# Editing a nanobody against an ArsR family regulator

Our target was an ArsR family transcriptional regulator from Candidatus Woesearchaeota.

Target sequence: MEGSNNKRTFDELREIILRDLTQSQKTINQISSETGINWKTVENHLTFLVGKGLAREIFSSKFVRIFEATEKGQAAANGGQQDNSQFEKTGEVKIG

Starting nanobody, numbered sequentially rather than by an antibody scheme: EVQLVESGGGLVQAGGSLRLSCVASGITSSLSAIAWYRQPPGNERDWVATIGTIFTAYADSVKGRFTVSRDNAKNTLYLQMNSLEPEDTATYYCWDIFDDIWGQGTLVTVSS

Here is the predicted structure of the unmutated complex.
């Protein structure tokens, strides 16, 4: 189906963005620069990630928006294992 | 609608192996990013492993013993569990991260 191909592509971009965001708090421009994904696409997927509780916007002004991964988002993206940091459990994920 | 169904749980002796399956029904391509969690009796769910289209990660407690894999032909994800220990006893769940859907769980009991 058409939706499944688009969903897979979106999920790949979301995976890349979320993993980048687990490293530190970041602006949209920082994520865009570090991932190579254009800023509008980053913004759209951040909106999705926030809606799923995987990221949160911690600061917003006319000129800058800053995001961070939540504990749920850290777990989903493996907690930034690339820098030799010990990967830790994400803590609690409750079934509702 | 999409549902996730885990299977493959059961009773196994310490040192043994089991392979769990996570199958999506209703939508054949929804398994792009999946995390496995487990809930030991009387405890909260703990993260076990994540497999995405690009990245794979494991909790330290299972690294080297558990392996996640994907069979695209069957739209199925697997959790291969080797060298099982009694502390691995739990209900195991798969979670579709971006669709935010949980399976019903499959019970693994490891006897000493």
């Amino acid at each position: 189906m058409e939706g499944s191909n688009n969903k897979r592509t979106f999920d790949e971009l979301r995976e890349i963005i979320l993993r980048d965001l687990t490293q530190s708090q970041k602006t949209i421009n920082q994520i865009s620069s570090e991932t190579g994904i254009n800023w509008k696409t980053v913004e759209n997927h951040l909106t999705f990630l926030v809606g799923k509780g995987l990221a949160r916007e911690i600061f917003s002004s006319k000129f800058v928006r800053i995001f961070e991964a939540t504990e749920k988002g850290q777990a989903a993206a493996n907690g930034g294992q690339q820098d030799n940091s010990q990967f830790e459990k994400t803590g609690e994920v409750k079934i509702g | 609608e999409v549902q996730l169904v885990e299977s493959g749980g059961g009773l196994v002796q310490a040192g043994g192996s089991l392979r769990l399956s996570c199958v999506a029904s209703g939508i054949t391509s929804s398994l792009s990013a999946i995390a496995w969690y487990r809930q030991p009796p009387g405890n909260e769910r703990d993260w076990v492993a994540t497999i995405g289209t690009i990245f794979t990660a494991y909790a330290d407690s299972v690294k080297g013993r558990f392996t996640v894999s994907r069979d695209n032909a069957k739209n199925t994800l697997y959790l291969q569990m080797n060298s099982l220990e009694p502390e691995d006893t739990a209900t195991y769940y798969c979670w579709d991260i971006f669709d935010d859907i949980w399976g019903q769980g499959t019970l693994v009991t490891v006897s000493s």

Every structure and every effect on binding here was a computer's prediction, not a measurement.

## Step 1: Positions 54 and 98

We began by changing the binder's isoleucine 54 to leucine, in CDR2, and phenylalanine 98 to tyrosine, in CDR3. The pair was predicted to impair binding. Leucine kept isoleucine's contacts with target Glu12, Glu15 and Ile16. Phe98, however, had nestled among target Asp11, Arg14, Glu15, Phe48, Leu49 and Leu54, and tyrosine, in a shifted pose, kept only Arg14, Phe48 and Leu54. Perhaps that pocket had little room for a hydroxyl.

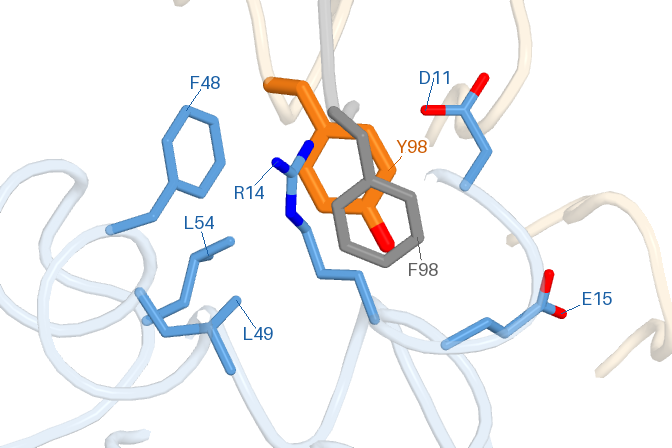
Phenylalanine 98 to tyrosine, with the old side chain gray, the new one orange and target residues, including Arg14, Phe48 and Leu54, blue. Throughout, dashed lines are the polar contacts of just the one model drawn; the text goes by what most predictions agree on, which may be fewer bonds.

## Step 2: Positions 32 and 100

With the starting design still our incumbent, we changed serine 32 to arginine in CDR1 and aspartate 100 to glutamine in CDR3. The modelled interface deteriorated sharply. Ser32 had hydrogen-bonded to target Asp11, and Asp100 had formed a salt bridge with target Lys72, which neutral glutamine could not reproduce. The variant could not be placed reliably, so its contacts were unknown.

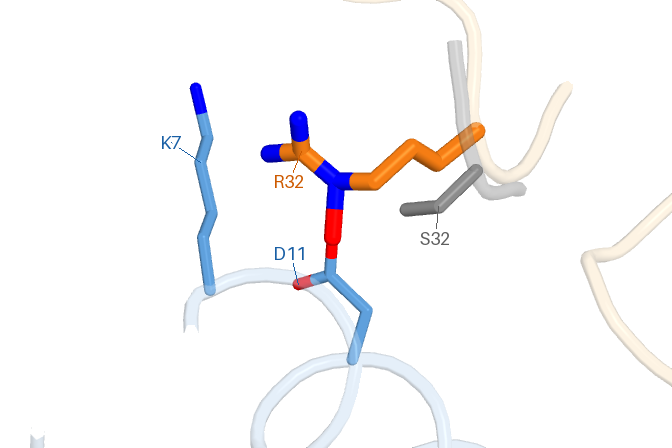
Serine 32 to arginine, near target Lys7 and Asp11.

## Step 3: Position 97

A lone edit, isoleucine 97 to valine, left the nanobody less likely to bind, by the model. This CDR3 residue still touched target Leu54 and Ala76, although the pose moved. The contacts gave no clear explanation, but valine, a carbon smaller, may have filled that hydrophobic patch less well.

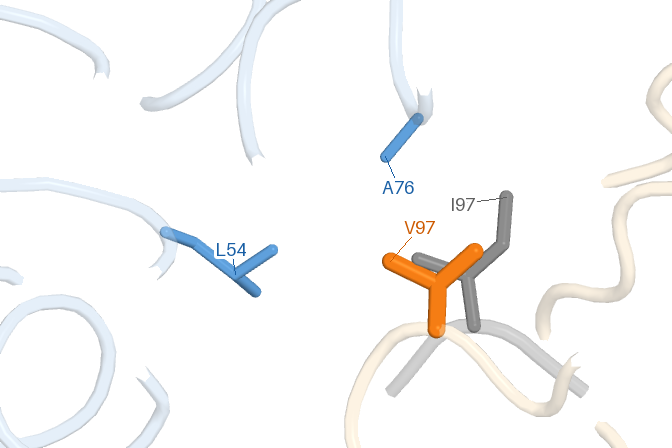
Isoleucine 97 to valine, beside target Leu54 and Ala76.

## Step 4: Positions 54 and 98

Next came isoleucine 54 to serine and phenylalanine 98 to leucine, a combination predicted to bind far worse. No dependable pose emerged. Both edits removed nonpolar bulk, one beside target Ile16 and the other beside target Phe48, so lost packing was a plausible cause.

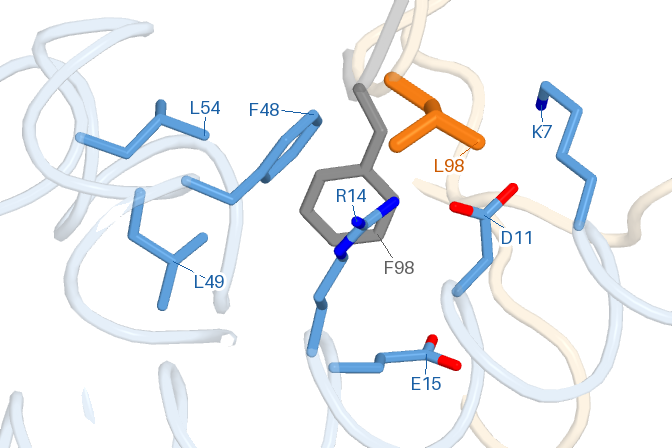
Phenylalanine 98 to leucine, overlaid on the incumbent's pose near target Arg14, Phe48 and Leu54.

## Step 5: Positions 95 and 98

Within CDR3, we changed tryptophan 95 to tyrosine and phenylalanine 98 to lysine. These edits were predicted to destabilize the complex greatly. Trp95 had rested against target Leu54 and Lys72, but the variant's placement was uncertain. Tyrosine offered a smaller ring, and lysine may have brought an unwelcome positive charge toward target Arg14.

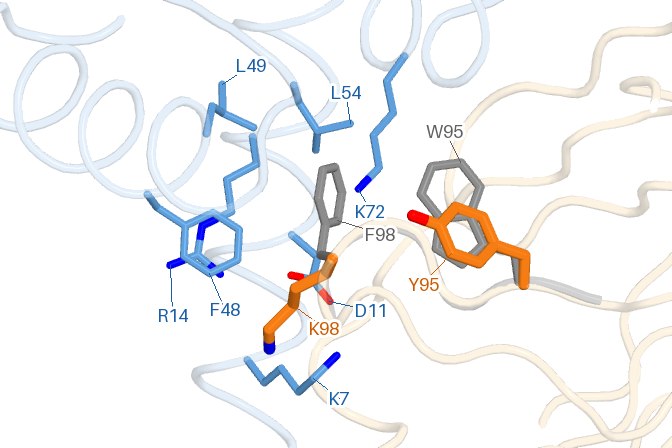
Phenylalanine 98 to lysine and tryptophan 95 to tyrosine, overlaid on the incumbent's pose near target Arg14, Leu54 and Lys72.

## Step 6: Positions 32 and 50

Serine 32 to arginine returned, now with threonine 50 to arginine in CDR2, and the design was predicted to bind worse. The new contacts looked attractive: Arg32 made a salt bridge with target Asp11, and Arg50, replacing a residue that only grazed the target, made one with Glu15. But the pose shifted, and binder Ile97 lost target Leu54. The charge pairs may not have repaid that disturbance.

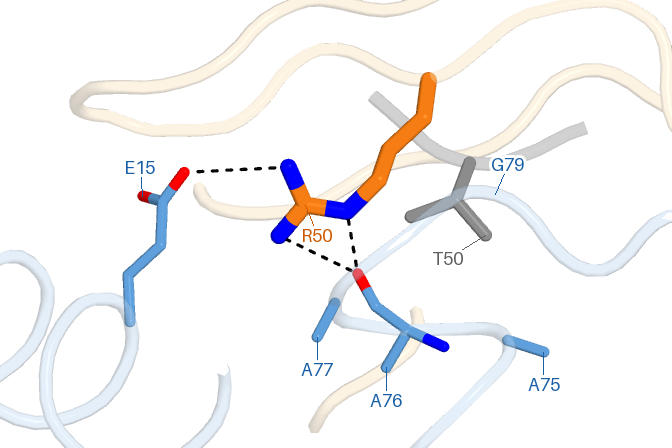
Threonine 50 to arginine, near target Glu15, Ala76 and Ala77.

## Step 7: Positions 58 and 99

With tyrosine 58 to asparagine in CDR2 and aspartate 99 to tyrosine in CDR3, the modelled interface deteriorated. Neither residue at 58 held a lasting contact. Asp99 had brushed target Lys7 and Lys52, whereas Tyr99 hydrogen-bonded to Asp11, and binder Ile54 moved its packing from target Glu12 to Glu15. Removing a negative charge near those lysines may have mattered.

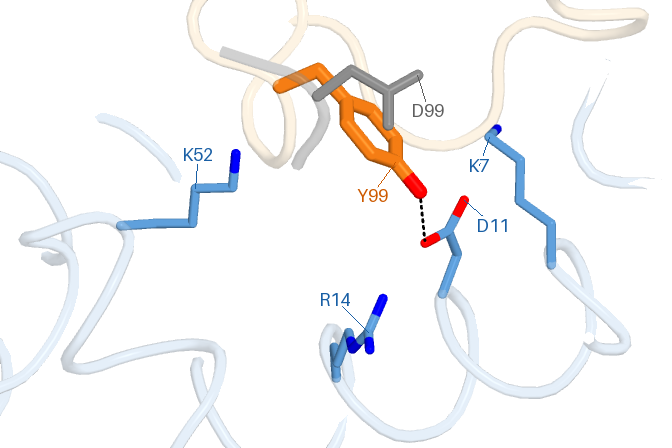
Aspartate 99 to tyrosine, among target Lys7, Asp11, Arg14 and Lys52.

## Step 8: Positions 53 and 55

In CDR2, we changed threonine 53 to leucine and phenylalanine 55 to glutamate. This design was predicted to bind far better and became the incumbent. Leu53 gave up threonine's side-chain hydrogen bond to target Glu15, kept the backbone one, and spread across Arg8, Asp11 and Glu12.

Where Phe55 had leaned on target Glu15 and Arg19, Glu55 formed a salt bridge with Arg19 and lay against Phe87. In the adjusted pose, binder Glu55 and Thr56 also made backbone hydrogen bonds to target Thr90. Broader packing and complementary charge could both have helped, but we could not separate them.

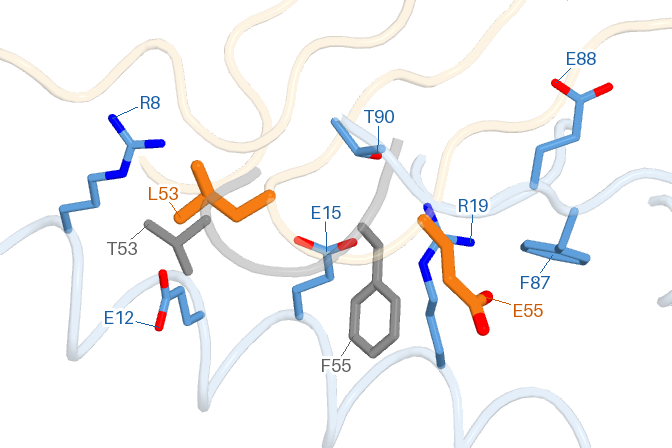
Phenylalanine 55 to glutamate and threonine 53 to leucine, with target Arg8, Glu15, Arg19, Phe87 and Thr90.

## Step 9: Positions 52 and 97

On that new incumbent, glycine 52 to aspartate and isoleucine 97 to glutamate were predicted to impair binding severely. Gly52, in CDR2, had made a backbone hydrogen bond to target Thr90, and Ile97 had covered target Leu54 and Ala76. Without a trustworthy pose, we could only suspect that these sites accommodated carboxylates poorly.

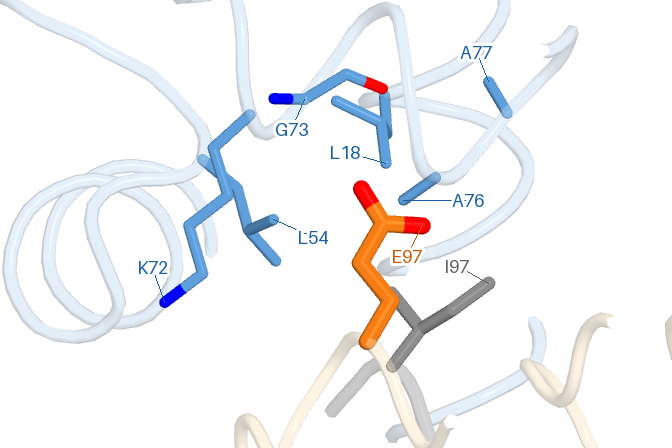
Isoleucine 97 to glutamate, overlaid on the incumbent's pose near target Leu18, Leu54 and Ala76.

## Step 10: Positions 52 and 53

Changing glycine 52 to asparagine and leucine 53 to isoleucine made the nanobody much less likely to bind, by the model. Its position on the target was unresolved. A side chain at 52, or branching nearer the backbone at 53, may have disturbed the loop's hydrogen bonds to target Glu15 and Thr90.

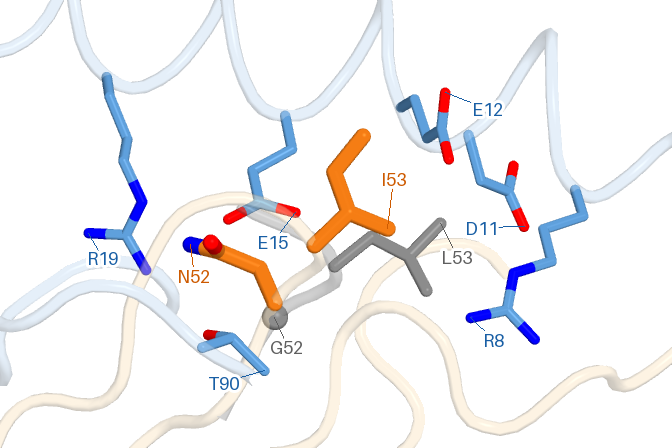
Leucine 53 to isoleucine and glycine 52 to asparagine, overlaid on the incumbent's pose near target Glu12, Glu15 and Thr90.

## Step 11: Positions 28 and 34

We turned to CDR1, with threonine 28 to glycine and isoleucine 34 to valine. The modelled interface improved, and both edits were carried forward. Before and after, residue 28 merely skimmed target Lys7, and residue 34 had no persistent contact. Elsewhere, binder Tyr58 gained packing against target Glu88, and binder Phe98 a backbone hydrogen bond to target Lys52. The benefit seemed indirect, as the edited residues' own contacts did not explain it.

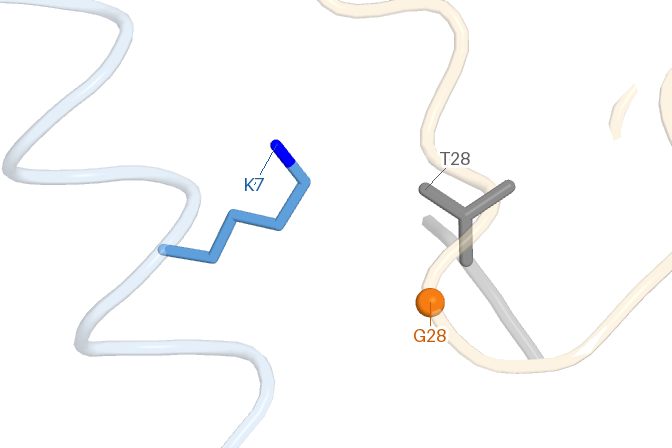
Threonine 28 to glycine, near target Lys7.

## Step 12: Positions 55 and 98

Glutamate 55 to isoleucine, together with phenylalanine 98 to glutamate, was predicted to destabilize the complex severely. The model settled on no convincing arrangement. Chemically, isoleucine could not keep the salt bridge to target Arg19, and glutamate seemed a poor substitute for a ring beside target Phe48 and Leu54.

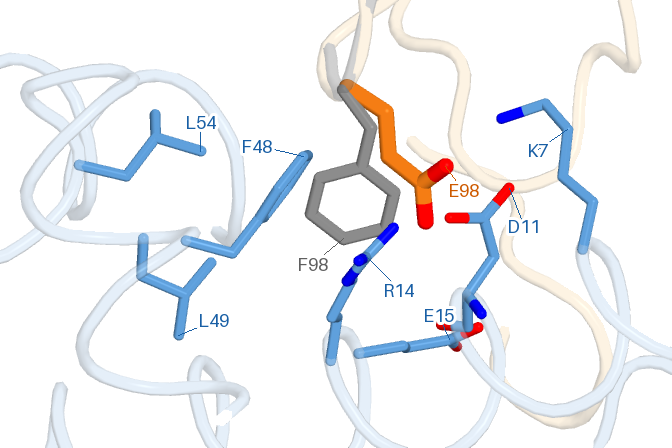
Phenylalanine 98 to glutamate, overlaid on the incumbent's pose near target Asp11, Glu15 and Phe48.

## Step 13: Positions 32 and 98

We then tried serine 32 to threonine and phenylalanine 98 to tyrosine, and the result was predicted to bind much worse. Thr32 lost the hydrogen bond to target Asp11, while Tyr98 again let go of target Asp11, Glu15 and Leu49. As the pose moved, CDR2 lost backbone hydrogen bonds to target Glu88 and Thr90. Even small additions were apparently felt across the interface.

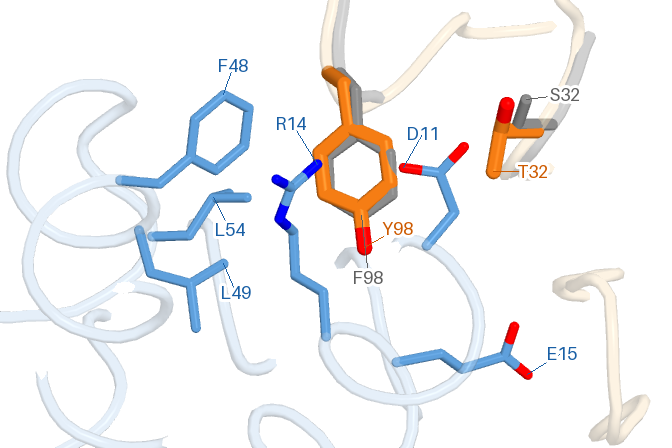
Phenylalanine 98 to tyrosine and serine 32 to threonine, with the old binder overlaid on the new pose near target Asp11, Arg14 and Phe48.

## Step 14: Positions 54 and 55

After isoleucine 54 to leucine and glutamate 55 to serine, the design was less likely to bind, by the model. The leucine lost contact with target Glu12 and backbone pairing with Thr90. Ser55 hydrogen-bonded to target Glu15 but gave up the Arg19 salt bridge and the packing against Phe87 and Glu88, probably loosening the hold on that target loop.

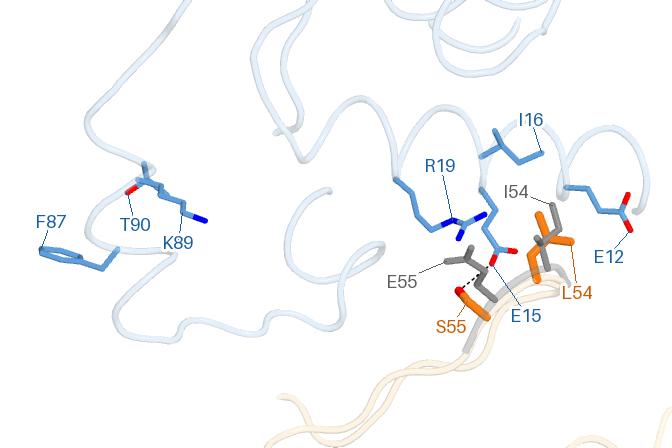
Isoleucine 54 to leucine and glutamate 55 to serine, near target Glu15, Arg19, Phe87 and Thr90.

## Step 15: Position 33

A single CDR1 edit, alanine 33 to methionine, was predicted to improve binding and joined the incumbent. Alanine had made no lasting contact, whereas methionine reached target Glu15, Leu18 and Ala77. Its long, flexible side chain probably filled unused space. That apparently outweighed losses elsewhere, including binder Asp99's salt bridge with target Lys7 and binder Phe98's contact with target Leu49.

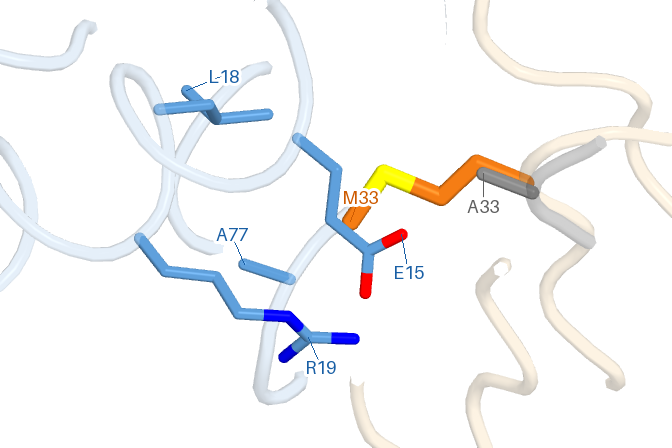
Alanine 33 to methionine, among target Glu15, Leu18, Arg19 and Ala77.

## Step 16: Position 52

Glycine 52 to aspartate now came on its own, and the modelled interface deteriorated greatly. Asp52 formed a salt bridge with target Arg19, but sat close to the like charge of Glu15. Glycine's hydrogen bond to target Thr90 disappeared, and binder Ile54 lost its hold on Glu15. Crowding, compounded here by repulsion, was the likely explanation.

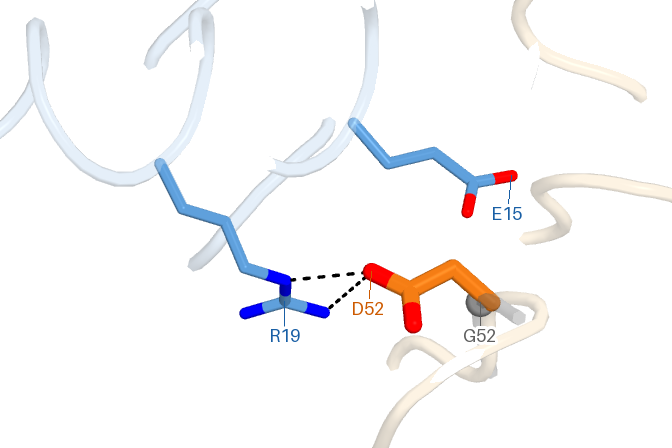
Glycine 52 to aspartate, beside target Glu15 and Arg19.

## Step 17: Positions 32 and 33

Serine 32 to isoleucine and methionine 33 to isoleucine were together predicted to impair binding heavily. Ile32 touched target Asp11 but had no hydroxyl to bond with it. Ile33 kept target Glu15 and met Ala76, but lost Leu18 and Ala77, perhaps for lack of reach. Binder Tyr37, in the framework, also parted from target Ala75.

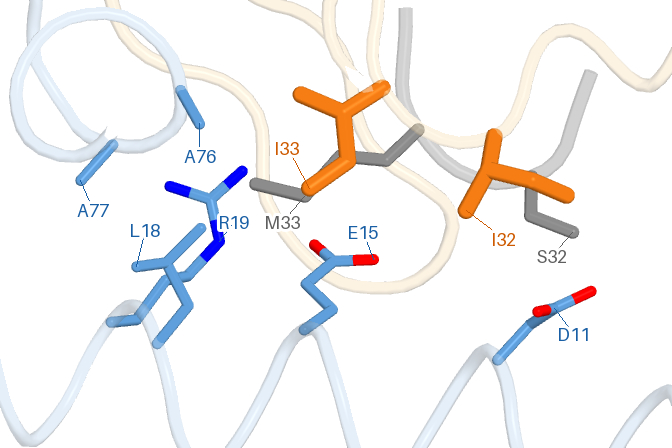
Methionine 33 to isoleucine and serine 32 to isoleucine, near target Asp11, Glu15, Leu18 and Ala77.

## Step 18: Positions 54 and 98

With isoleucine 54 to glycine and phenylalanine 98 to leucine, the nanobody was far less likely to bind, by the model. Gly54 abandoned target Glu12 and Ile16 and scarcely met Glu15. Leu98 kept target Asp11, Arg14 and Phe48, but lost Glu15, Lys52 and Leu54. The pose shifted, suggesting that the smaller residues could not anchor it.

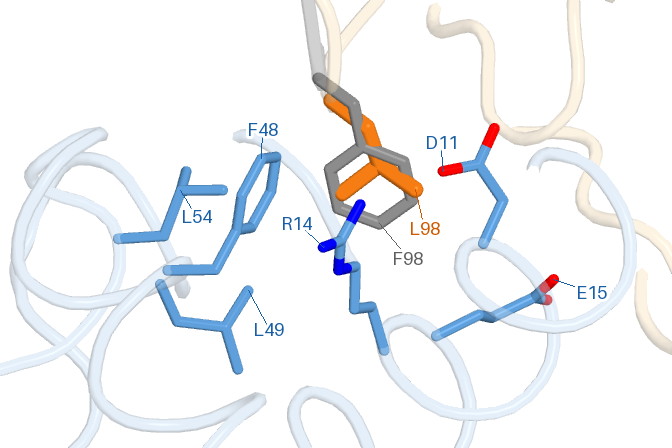
Phenylalanine 98 to leucine, among target Asp11, Arg14, Phe48 and Leu54.

## Step 19: Positions 52 and 54

We changed glycine 52 to tyrosine and isoleucine 54 to tyrosine, which was predicted to destabilize the complex greatly. Tyr52 lay against target Glu15, Arg19 and Ala77 and hydrogen-bonded to the backbone of Ala76, Ala77 and Gly79. Yet Tyr54 only grazed target Glu12, and both positions lost their bonds to Thr90. The rings may have pushed CDR2 out of its seat.

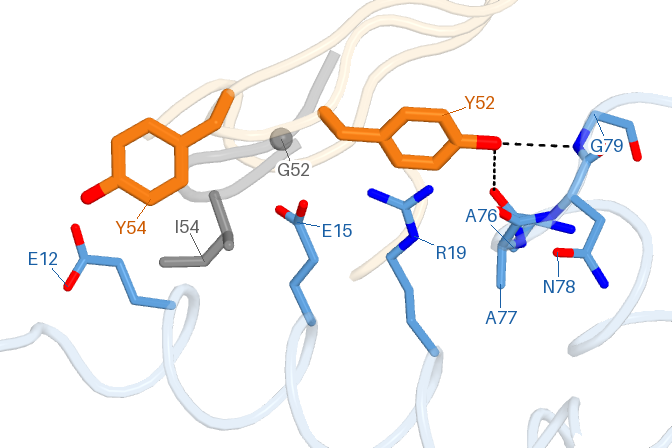
Glycine 52 to tyrosine and isoleucine 54 to tyrosine, near target Glu12, Glu15, Arg19 and Ala77.

## What the predictions favored

The best design was the one from step 15, predicted to bind far better than the start, with a confidently modelled interface. It carried threonine 28 to glycine, alanine 33 to methionine, isoleucine 34 to valine, threonine 53 to leucine and phenylalanine 55 to glutamate.

Final sequence: EVQLVESGGGLVQAGGSLRLSCVASGIGSSLSMVAWYRQPPGNERDWVATIGLIETAYADSVKGRFTVSRDNAKNTLYLQMNSLEPEDTATYYCWDIFDDIWGQGTLVTVSS

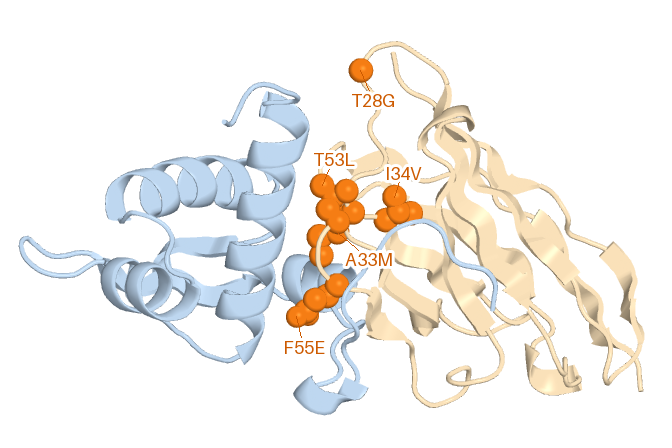
The final complex, with the target pale blue, the binder pale orange and side chains that differ from the start as orange spheres.

So what did this target want? In CDR2, the predictions favored glycine at 52, aliphatic Leu53 and Ile54 against the target helix bearing Glu12 and Glu15, and an acidic residue at 55 facing target Arg19. The binder backbone there paired with target Glu88 and Thr90. In CDR1, they favored a small hydrogen-bonding serine at 32 for target Asp11, and a long nonpolar methionine at 33 reaching target Leu18.

In CDR3, the preferred design kept hydrophobic Trp95, Ile97 and Phe98, with Asp100 facing target Lys72, while framework Tyr37 and Trp47 lent support. Every design that replaced Ile54 or Phe98 was predicted to bind worse, though neither position was ever edited alone.

The predictions argued most directly against aspartate at 52 and against trimming Ile97 to valine. Paired edits also cautioned against other side chains at 52, larger ones at 32, and charges at 97 or 98. New salt bridges and hydrogen bonds were not enough in themselves when the established contacts of these loops gave way.